# An antibody Fv against a bacterial acetyltransferase

The target is a bacterial acetyltransferase, possibly just one domain of the enzyme. Its binding site combines strands bearing hydrophobic and basic side chains with loops rich in small residues.

Target sequence: MSQPLVNPGTVQIEDEVWLGEGVCVMPNVTIGKHSVIGSNAVVTKNIPPYSVAVGIPAKVIRQYNHETKGWERV

Starting Fv: VH: EVQLVESGGDLVKPGGSLKLSCAASGFTISNGVLSWVRQTPDKRLEWVATIIVVLNRIYYPDSVKGRFTISRDNAKNTLYLQMSSLKSEDSAMYYCARASDENINVLAYWGQGTLVTVSA VL: DIVMTQSPSSLTVTAGEKVTMSCTSSQSLYEKRLLIDYLTWYQQKPGQPPKVLIYWADERDSGVPDRFTGSGSGTDFTLTISSVQAEDLAVYYCQNSLVNTITFGGGTKLELK

Co-folded model of the target and the binder:
Amino acid sequence: MSQPLVNPGTVQIEDEVWLGEGVCVMPNVTIGKHSVIGSNAVVTKNIPPYSVAVGIPAKVIRQYNHETKGWERV
Amino acid sequence: EVQLVESGGDLVKPGGSLKLSCAASGFTISNGVLSWVRQTPDKRLEWVATIIVVLNRIYYPDSVKGRFTISRDNAKNTLYLQMSSLKSEDSAMYYCARASDENINVLAYWGQGTLVTVSA
Amino acid sequence: DIVMTQSPSSLTVTAGEKVTMSCTSSQSLYEKRLLIDYLTWYQQKPGQPPKVLIYWADERDSGVPDRFTGSGSGTDFTLTISSVQAEDLAVYYCQNSLVNTITFGGGTKLELK
């Protein structure tokens, strides 16, 4: 399976998003800027910016803390 | 409780065929990532097949590709492994496993296994 | 293929001792973009299927006692049991969980004197 379509009519992938191999993004989902999606994840809900999400269904496991300038486990 | 119960293991001759079943309860397999893993008599663990059910995405190692087929019946909540052209090195305890939600290659739940013996 | 190598192949210890076993991979299991080392440890007691102990190299699975600690990064990983108990007698396997070609180490058998 190829990578999901970038900017299909019902899916929004914001700037600087990294999608792992085999990611599937459901319709009506926005992936916020600077987020990273793990391989083979299935994204069924919006992902906030500056987040790492993995799994089926994809869940956010890390978020960037702009004050400490580091990624935190959630 | 997630439970996985394998069945169908048997003694077969080389070149033979066998179909294993894995009955799942406590979750709907249509939402799961399911694998077959075997343990040979020397206790080595060998991956055999994986299906990501929602994506209908299937993976096999080269050692079984073309001989083994993973499949499922969502209505029966059951996973299958069709084995053909069996060889003595296929003798093992065959486990059915369900992946964790967070990583599809982490096998969080295992059945008790079903024994396959391939012998002349 | 990612080759997983475990050592030693067996250990014999006295209850209460600290045990350390190692696992090396032929390729790095660190995924920089996700900040995860994709190494899983399993415990298999006699007559039972394997059970997850540690995922992502250092995260204990639910219900796993504190005496089990995973550490390491990249290609070199360690499982430590701080004070071995009788119920810890098992074979311990490491597994590459980074790629869809799942591979296991050969196991480390833990025995009690």
């Amino acid at each position: 399976m190829s990578q999901p379509l970038v900017n299909p009519g019902t899916v929004q992938i914001e700037d600087e998003v990294w999608l792992g191999e085999g990611v599937c993004v459901m319709p009506n989902v926005t992936i916020g800027k600077h987020s990273v999606i793990g391989s083979n994840a299935v994204v069924t809900k919006n992902i906030p910016p500056y987040s790492v999400a993995v799994g089926i269904p994809a869940k956010v496991i890390r978020q960037y803390n702009h004050e400490t300038k580091g990624w935190e486990r959630v | 409780e997630v439970q996985l119960v394998e069945s169908g293991g048997d003694l077969v001759k080389p070149g033979g065929s066998l179909k294993l079943s894995c009955a799942a309860s406590g979750f709907t397999i249509s939402n799961g990532v399911l694998s077959w893993v075997r343990q040979t008599p020397d206790k080595r663990l060998e991956w055999v097949a994986t299906i990501i059910v929602v994506l209908n995405r299937i993976y096999y190692p080269d050692s079984v590709k073309g001989r083994f087929t993973i499949s499922r019946d969502n209505a029966k909540n059951t996973l299958y492994l069709q084995m053909s052209s069996l060889k003595s090195e296929d003798s093992a305890m065959y486990y059915c496993a369900r992946a964790s939600d967070e990583n599809i290659n982490v096998l969080a739940y295992w059945g008790q296994g079903t024994l396959v013996t391939v012998s002349a | 293929d990612i080759v997983m190598t475990q050592s030693p192949s067996s250990l014999t210890v006295t209850a209460g001792e600290k045990v350390t076993m190692s696992c090396t991979s032929s390729q790095s299991l660190y995924e920089k973009r996700l900040l995860i080392d994709y190494l899983t440890w399993y415990q298999q007691k006699p007559g039972q299927p394997p059970k997850v102990l540690i995922y992502w190299a250092d995260e204990r699975d639910s219900g796993v006692p504190d005496r089990f600690t995973g550490s390491g990064s990249g290609t070199d990983f360690t499982l430590t049991i701080s004070s071995v108990q009788a119920e810890d007698l098992a074979v311990y396997y490491c597994q590459n969980s980074l790629v869809n070609t799942i591979t296991f180490g050969g196991g480390t058998k833990l025995e009690l004197k």

Binder residues carry the prefix H: or L: for the heavy or light chain, and target residues have none. Numbering runs sequentially along each chain and follows no antibody scheme. All structures and binding outcomes here are computed predictions, not measurements.

In the starting design, CDR-H2 meets the target loops around G22 and N40, while CDR-H3 lies against I56. CDR-L1 covers a hydrophobic surface that includes V52, V54 and W71. In CDR-L2, L:D58 and L:E59 form salt bridges with R73.

## The N40 loop, the I61 strand and the periphery

Design 1 combines H:I52W with L:W56F. The original isoleucine rests against N40, and the tryptophan against I61. Predicted affinity falls sharply, and the starting design stays in place. No reliable bound arrangement emerges, so the new contacts cannot be read. A bulky indole may crowd the N40 loop, or the smaller phenyl ring may cover I61 less well.

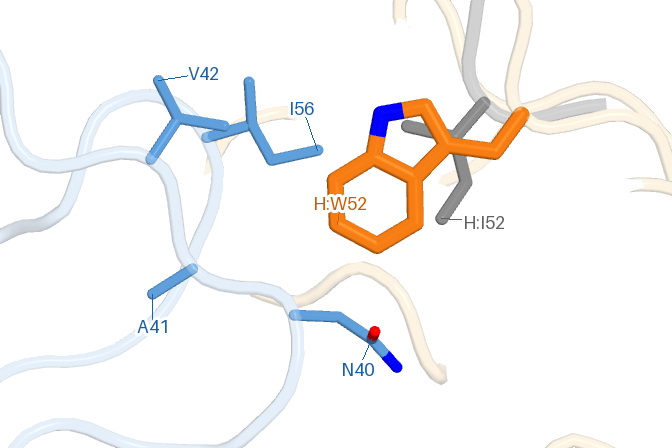
H:I52W beside N40, A41, V42 and I56, with the old side chain in gray, the new one in orange and target residues in blue. Here and below, any dashes link polar atoms that lie close in one sampled model; the text follows the consensus of the predictions, so the two can differ.

Design 2 makes L:L98D in CDR-L3, where the leucine has no lasting contact with the target. Predicted affinity rises, and the mutation is carried forward. The aspartate does not engage the target either, while L:L34 loses its packing against V36 and its backbone hydrogen bond to R62. The contacts do not explain the gain.

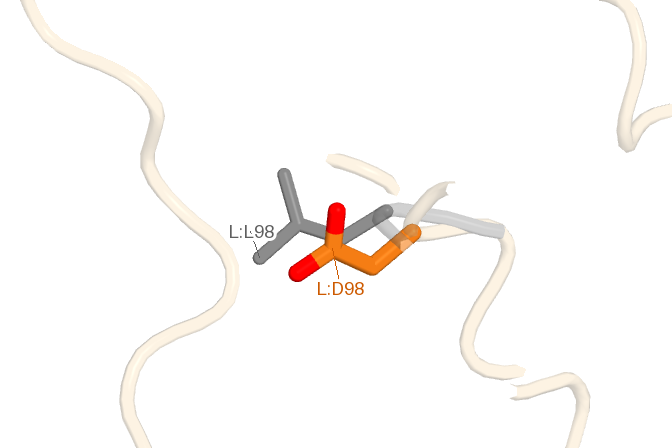
L:L98D, with no target residue near enough to be drawn.

## CDR-H3 beside V54 and G55

Design 3 pairs H:E102N with H:V106I. The glutamate only grazes V54 and G55, and the valine makes no consistent contact. Predicted affinity holds level with the best design so far, so neither mutation is kept. The asparagine grazes the same residues and the isoleucine stays unengaged, which suggests that neither position contributes much here.

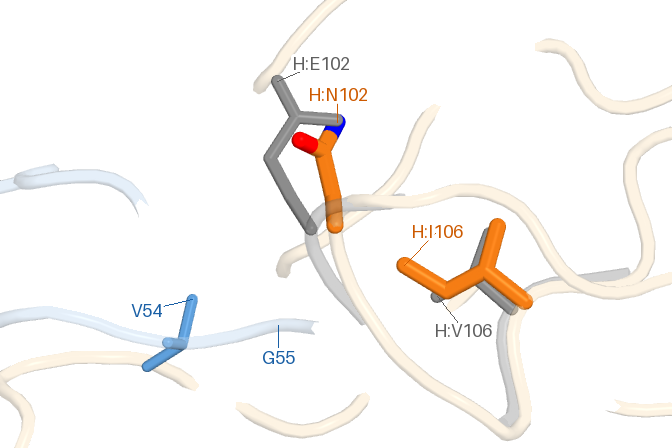
H:E102N and H:V106I, shown with V54 and G55.

Design 4 makes H:E102N alone, replacing the same loosely placed glutamate. Again predicted affinity is essentially unchanged, and the mutation is set aside. The asparagine brushes K59 as well as V54 and G55, and L:L35 gains packing against R62. Such glancing contacts probably do little to distinguish an acid from a shorter, neutral amide.

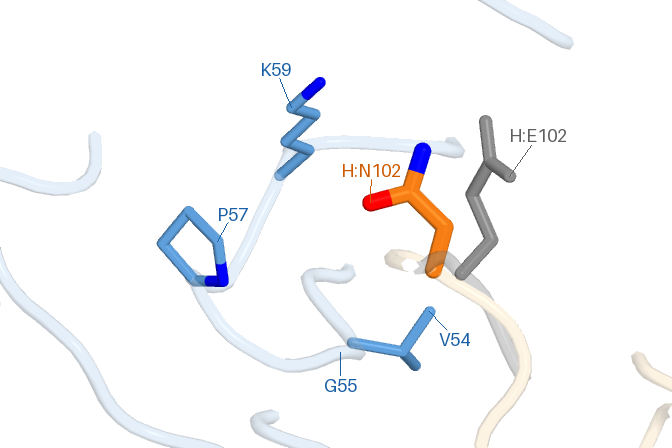
H:E102N near V54, G55, P57 and K59.

## CDR-H2 between G22 and N40

Design 5 introduces H:I52A and H:R57W. The isoleucine packs against N40, while the arginine lies on G22 and hydrogen bonds to its backbone and to N40. The result is a steep fall in predicted affinity, and the pair is dropped. The Fv cannot be placed on the target with confidence. Alanine would remove packing surface, and a rigid tryptophan is unlikely to reproduce the bonds of a flexible arginine, so either could be responsible.

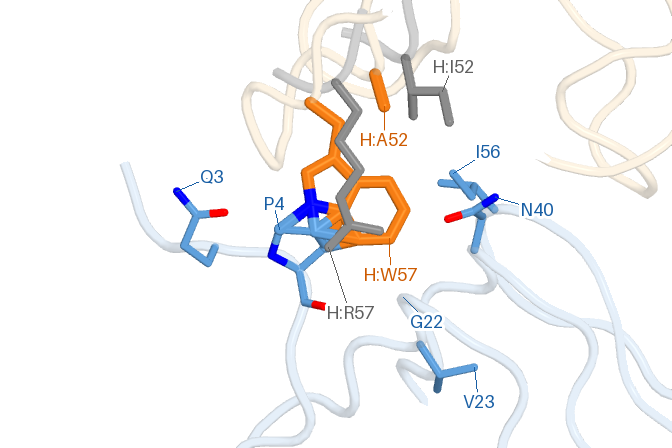
H:R57W and H:I52A among target residues including G22, V23, N40 and I56.

Design 6 changes the same arginine with H:R57K and adds H:S30K at a CDR-H1 serine that does not engage the target. Predicted affinity stays about the same, and neither is adopted. H:K30 finds no stable partner, and H:K57 keeps a hydrogen bond to N40 while losing the G22 contacts. A long, basic donor that reaches N40 may therefore be enough at this position.

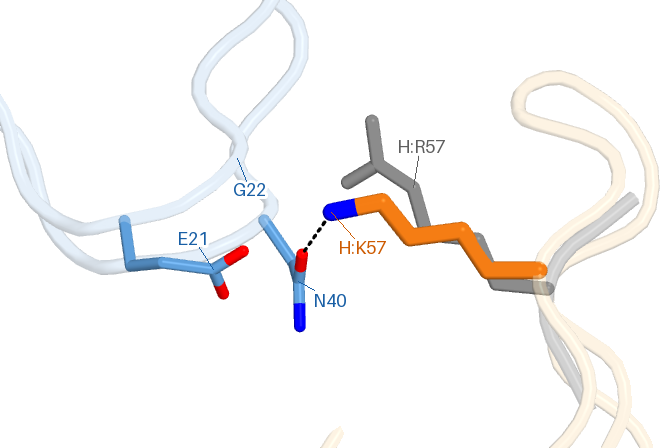
H:R57K with E21, G22 and N40.

## CDR-L1 on the hydrophobic surface

Design 7 carries L:R33K and L:I102Q. The arginine lies against W18, whereas the CDR-L3 isoleucine has no persistent contact. Predicted affinity rises, and both mutations join L:L98D in the best design so far. The lysine still lies against W18, as its methylene chain allows, and the glutamine remains unengaged. Elsewhere, H:D101 loses its backbone hydrogen bond with I56. These contacts offer no clear reason for the rise, and neither mutation can be credited alone.

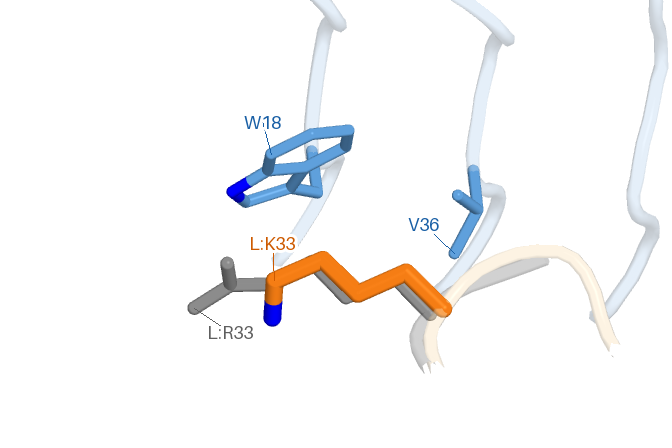
L:R33K with W18 and V36.

Design 8 makes L:L34N and L:I36V. The leucine packs against G38, V52 and V54, while the isoleucine only skims I61 and R62. Predicted affinity falls a long way, and both are discarded. The valine skims the same residues as before, but the asparagine makes only faint contacts across the leucine's patch. Lost hydrophobic packing at L:34 is the likelier cause, since an amide is a poor partner for valine side chains, although the mutations are not separated.

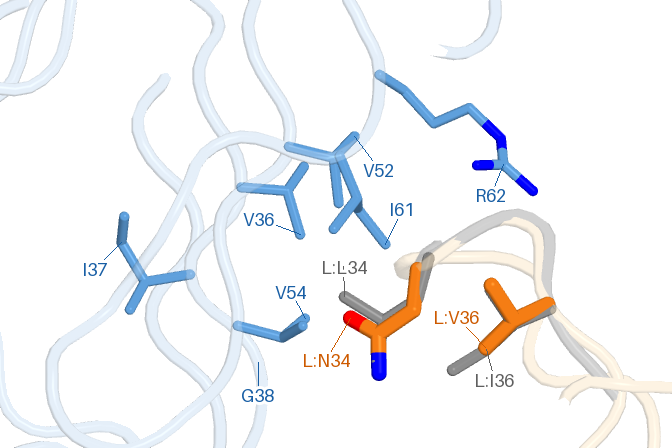
L:L34N and L:I36V near V36, G38, V52, V54, I61 and R62.

In design 9, L:L35I replaces a leucine that rests on W71 and makes a backbone hydrogen bond to R62. There is no real change in predicted affinity, and leucine stays. Isoleucine preserves both interactions, so the broad indole of W71 appears to accept either branching pattern.

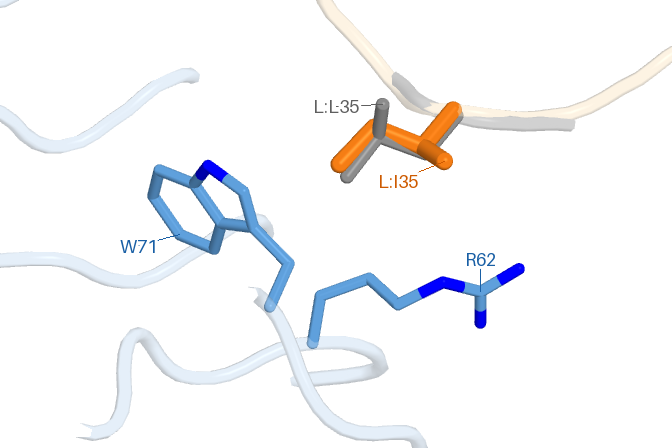
L:L35I beside R62 and W71.

## CDR-H3 and K59

Design 10 combines H:E102N with L:E31V. In the best design so far, H:E102 now forms a salt bridge with K59, while L:E31 has no regular partner on the target. Predicted affinity is level, and the pair is not retained. The asparagine only brushes K59, and the valine makes no lasting contact. The salt bridge seems dispensable, unless the second mutation masks its loss.

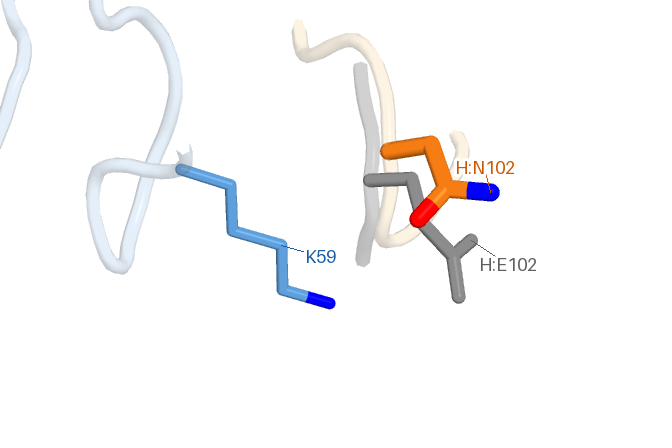
H:E102N next to K59.

Design 11 applies H:E102N alone to that salt-bridged glutamate. Predicted affinity again holds steady, so the glutamate remains. This time the asparagine hydrogen bonds to K59. Charged groups pay a price for shedding water, which may be why the ion pair offers no evident advantage over a neutral contact.

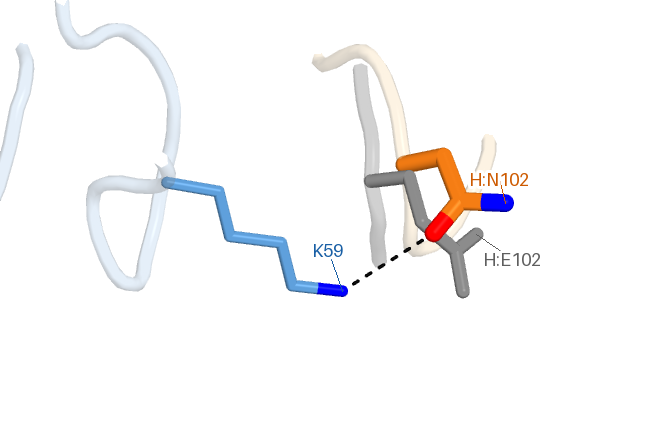
H:E102N, shown with K59.

## The heavy-chain loops and the W71 patch

Design 12 brings together H:R57T and L:L35E. The arginine spans G22 and N40, and the leucine rests on W71 with a backbone bond to R62. Predicted affinity falls heavily, and the best design so far stands. The threonine makes no stable contact, and the glutamate keeps the backbone bond but leaves W71. Nearby, L:L34 gains a backbone bond to R62 and loses its packing against V52. Threonine is probably too short to reach N40, and a carboxylate is ill suited to an aromatic face. Either defect could account for the fall.

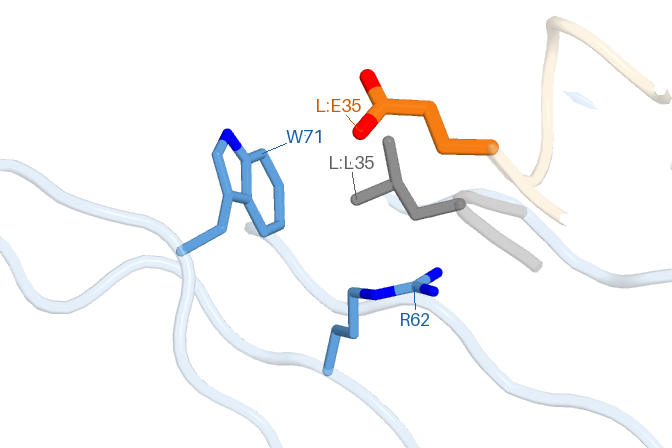
L:L35E beside R62 and W71.

Design 13 makes H:L55R and L:L35F. The heavy-chain leucine currently touches N40 and V42, and the light-chain leucine has its contacts with W71 and R62. Predicted affinity hardly moves, and neither mutation is carried forward. H:R55 packs against C24 and V42 and bonds to the G22 backbone, a bond that H:R57 gives up. L:F35 packs against V52, R62 and W71 but lacks the backbone bond. Elsewhere, L:I36 gains packing against I61, and H:V54 loses it against I56. The gains and losses may simply cancel.

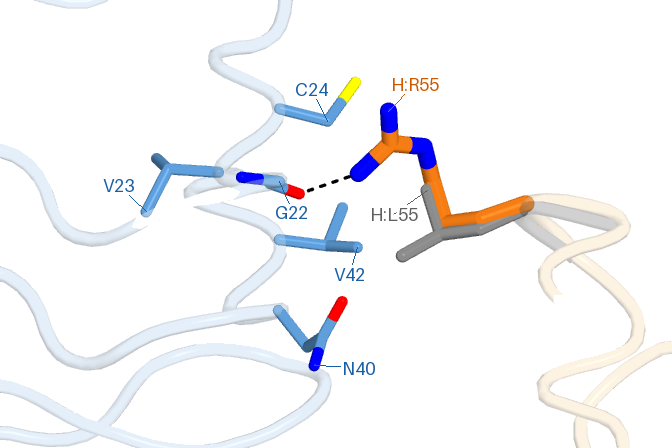
H:L55R with G22, V23, C24, N40 and V42.

Design 14 pairs H:S100P with H:E102N. The serine has no sustained target contact, and the glutamate forms its salt bridge with K59. Predicted affinity rises, making this the best design so far. The proline does not engage the target, but H:N102 now makes a backbone-to-backbone hydrogen bond with I56, bonds to the backbone of P57 and packs against K59. Because H:E102N alone makes no difference on this background, the gain appears to need the proline, which may restrict CDR-H3 to a shape that fits the target loop. Whether proline would suffice alone is untested.

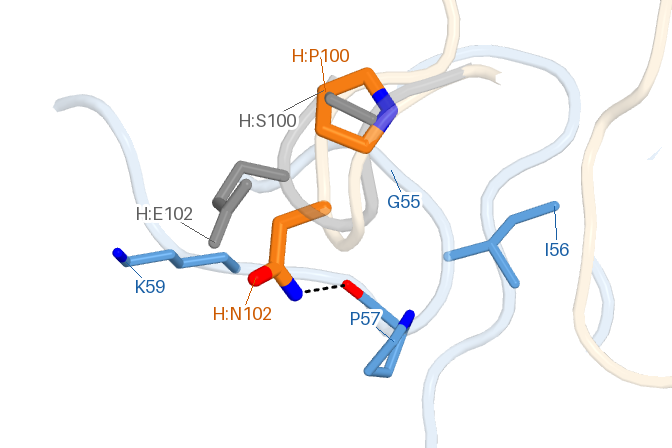
H:E102N and H:S100P with G55, I56, P57 and K59.

Design 15 introduces H:I52Q and H:V54W, at residues that pack against N40 and I56 respectively. A large fall in predicted affinity follows, and both are rejected. The glutamine keeps the packing against N40 and adds a hydrogen bond to it, but the tryptophan finds no steady contact. H:L55 loses V42, H:Y59 loses its hydrogen bond to N40, and H:N102 loses its backbone bond with I56. The large indole may displace the heavy-chain loops, although the glutamine could share the blame.

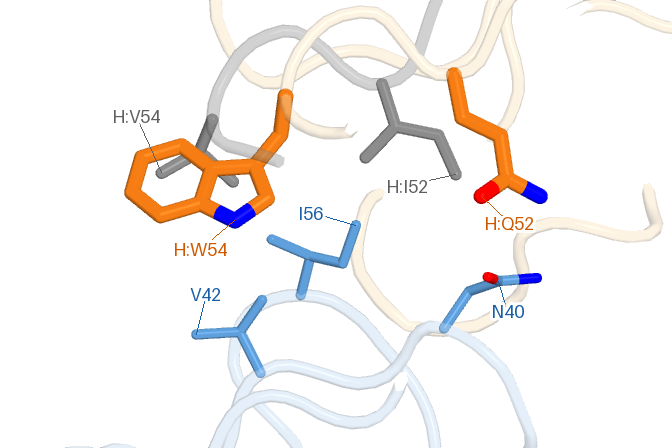
H:I52Q and H:V54W near N40, V42 and I56.

## The interface as a whole

The best design overall is design 14, whose predicted affinity is far above that of the start and whose interface is modelled with confidence. It carries H:S100P, H:E102N, L:R33K, L:L98D and L:I102Q.

Final Fv: VH: EVQLVESGGDLVKPGGSLKLSCAASGFTISNGVLSWVRQTPDKRLEWVATIIVVLNRIYYPDSVKGRFTISRDNAKNTLYLQMSSLKSEDSAMYYCARAPDNNINVLAYWGQGTLVTVSA VL: DIVMTQSPSSLTVTAGEKVTMSCTSSQSLYEKKLLIDYLTWYQQKPGQPPKVLIYWADERDSGVPDRFTGSGSGTDFTLTISSVQAEDLAVYYCQNSDVNTQTFGGGTKLELK

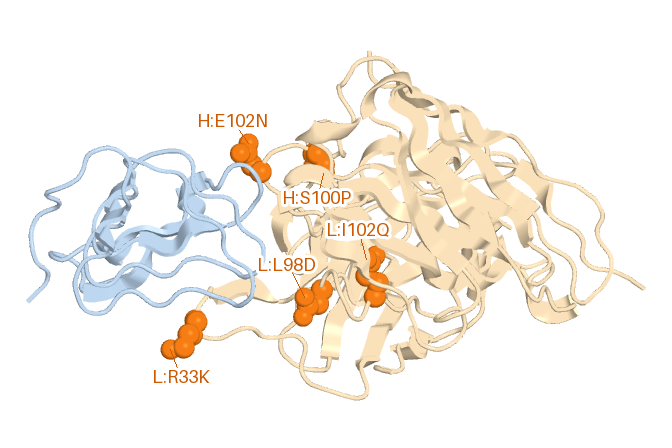
The final complex, with the target in pale blue, the binder in pale orange and the side chains that differ from the start as orange spheres.

On the light chain, the predictions favor hydrophobic side chains in CDR-L1: leucine at L:34 over G38, V52 and V54, and leucine or another large nonpolar residue at L:35 against W71. Lysine or arginine at L:33 can lie against W18. L:W56 covers V54 and I61, and the acids L:D58 and L:E59 pair with R73, although those acids are never varied.

On the heavy chain, they favor aliphatic residues at H:52 and H:54 against N40 and I56, with a long hydrogen-bond donor at H:57 reaching N40. H:L55, H:Y59 and H:I104 complete this surface. In CDR-H3, proline at H:100 with asparagine at H:102 accompanies backbone pairing with the I56 loop, whereas a salt bridge to K59 appears optional.

The predictions argue against polar replacements at L:34 and L:35, tryptophan at H:52, H:54 or H:57, and short side chains at H:52 or H:57. Each of these warnings comes from a paired mutation and is therefore provisional. Every rise in predicted affinity leaves these core residues in place and includes a mutation at a position with no steady target contact.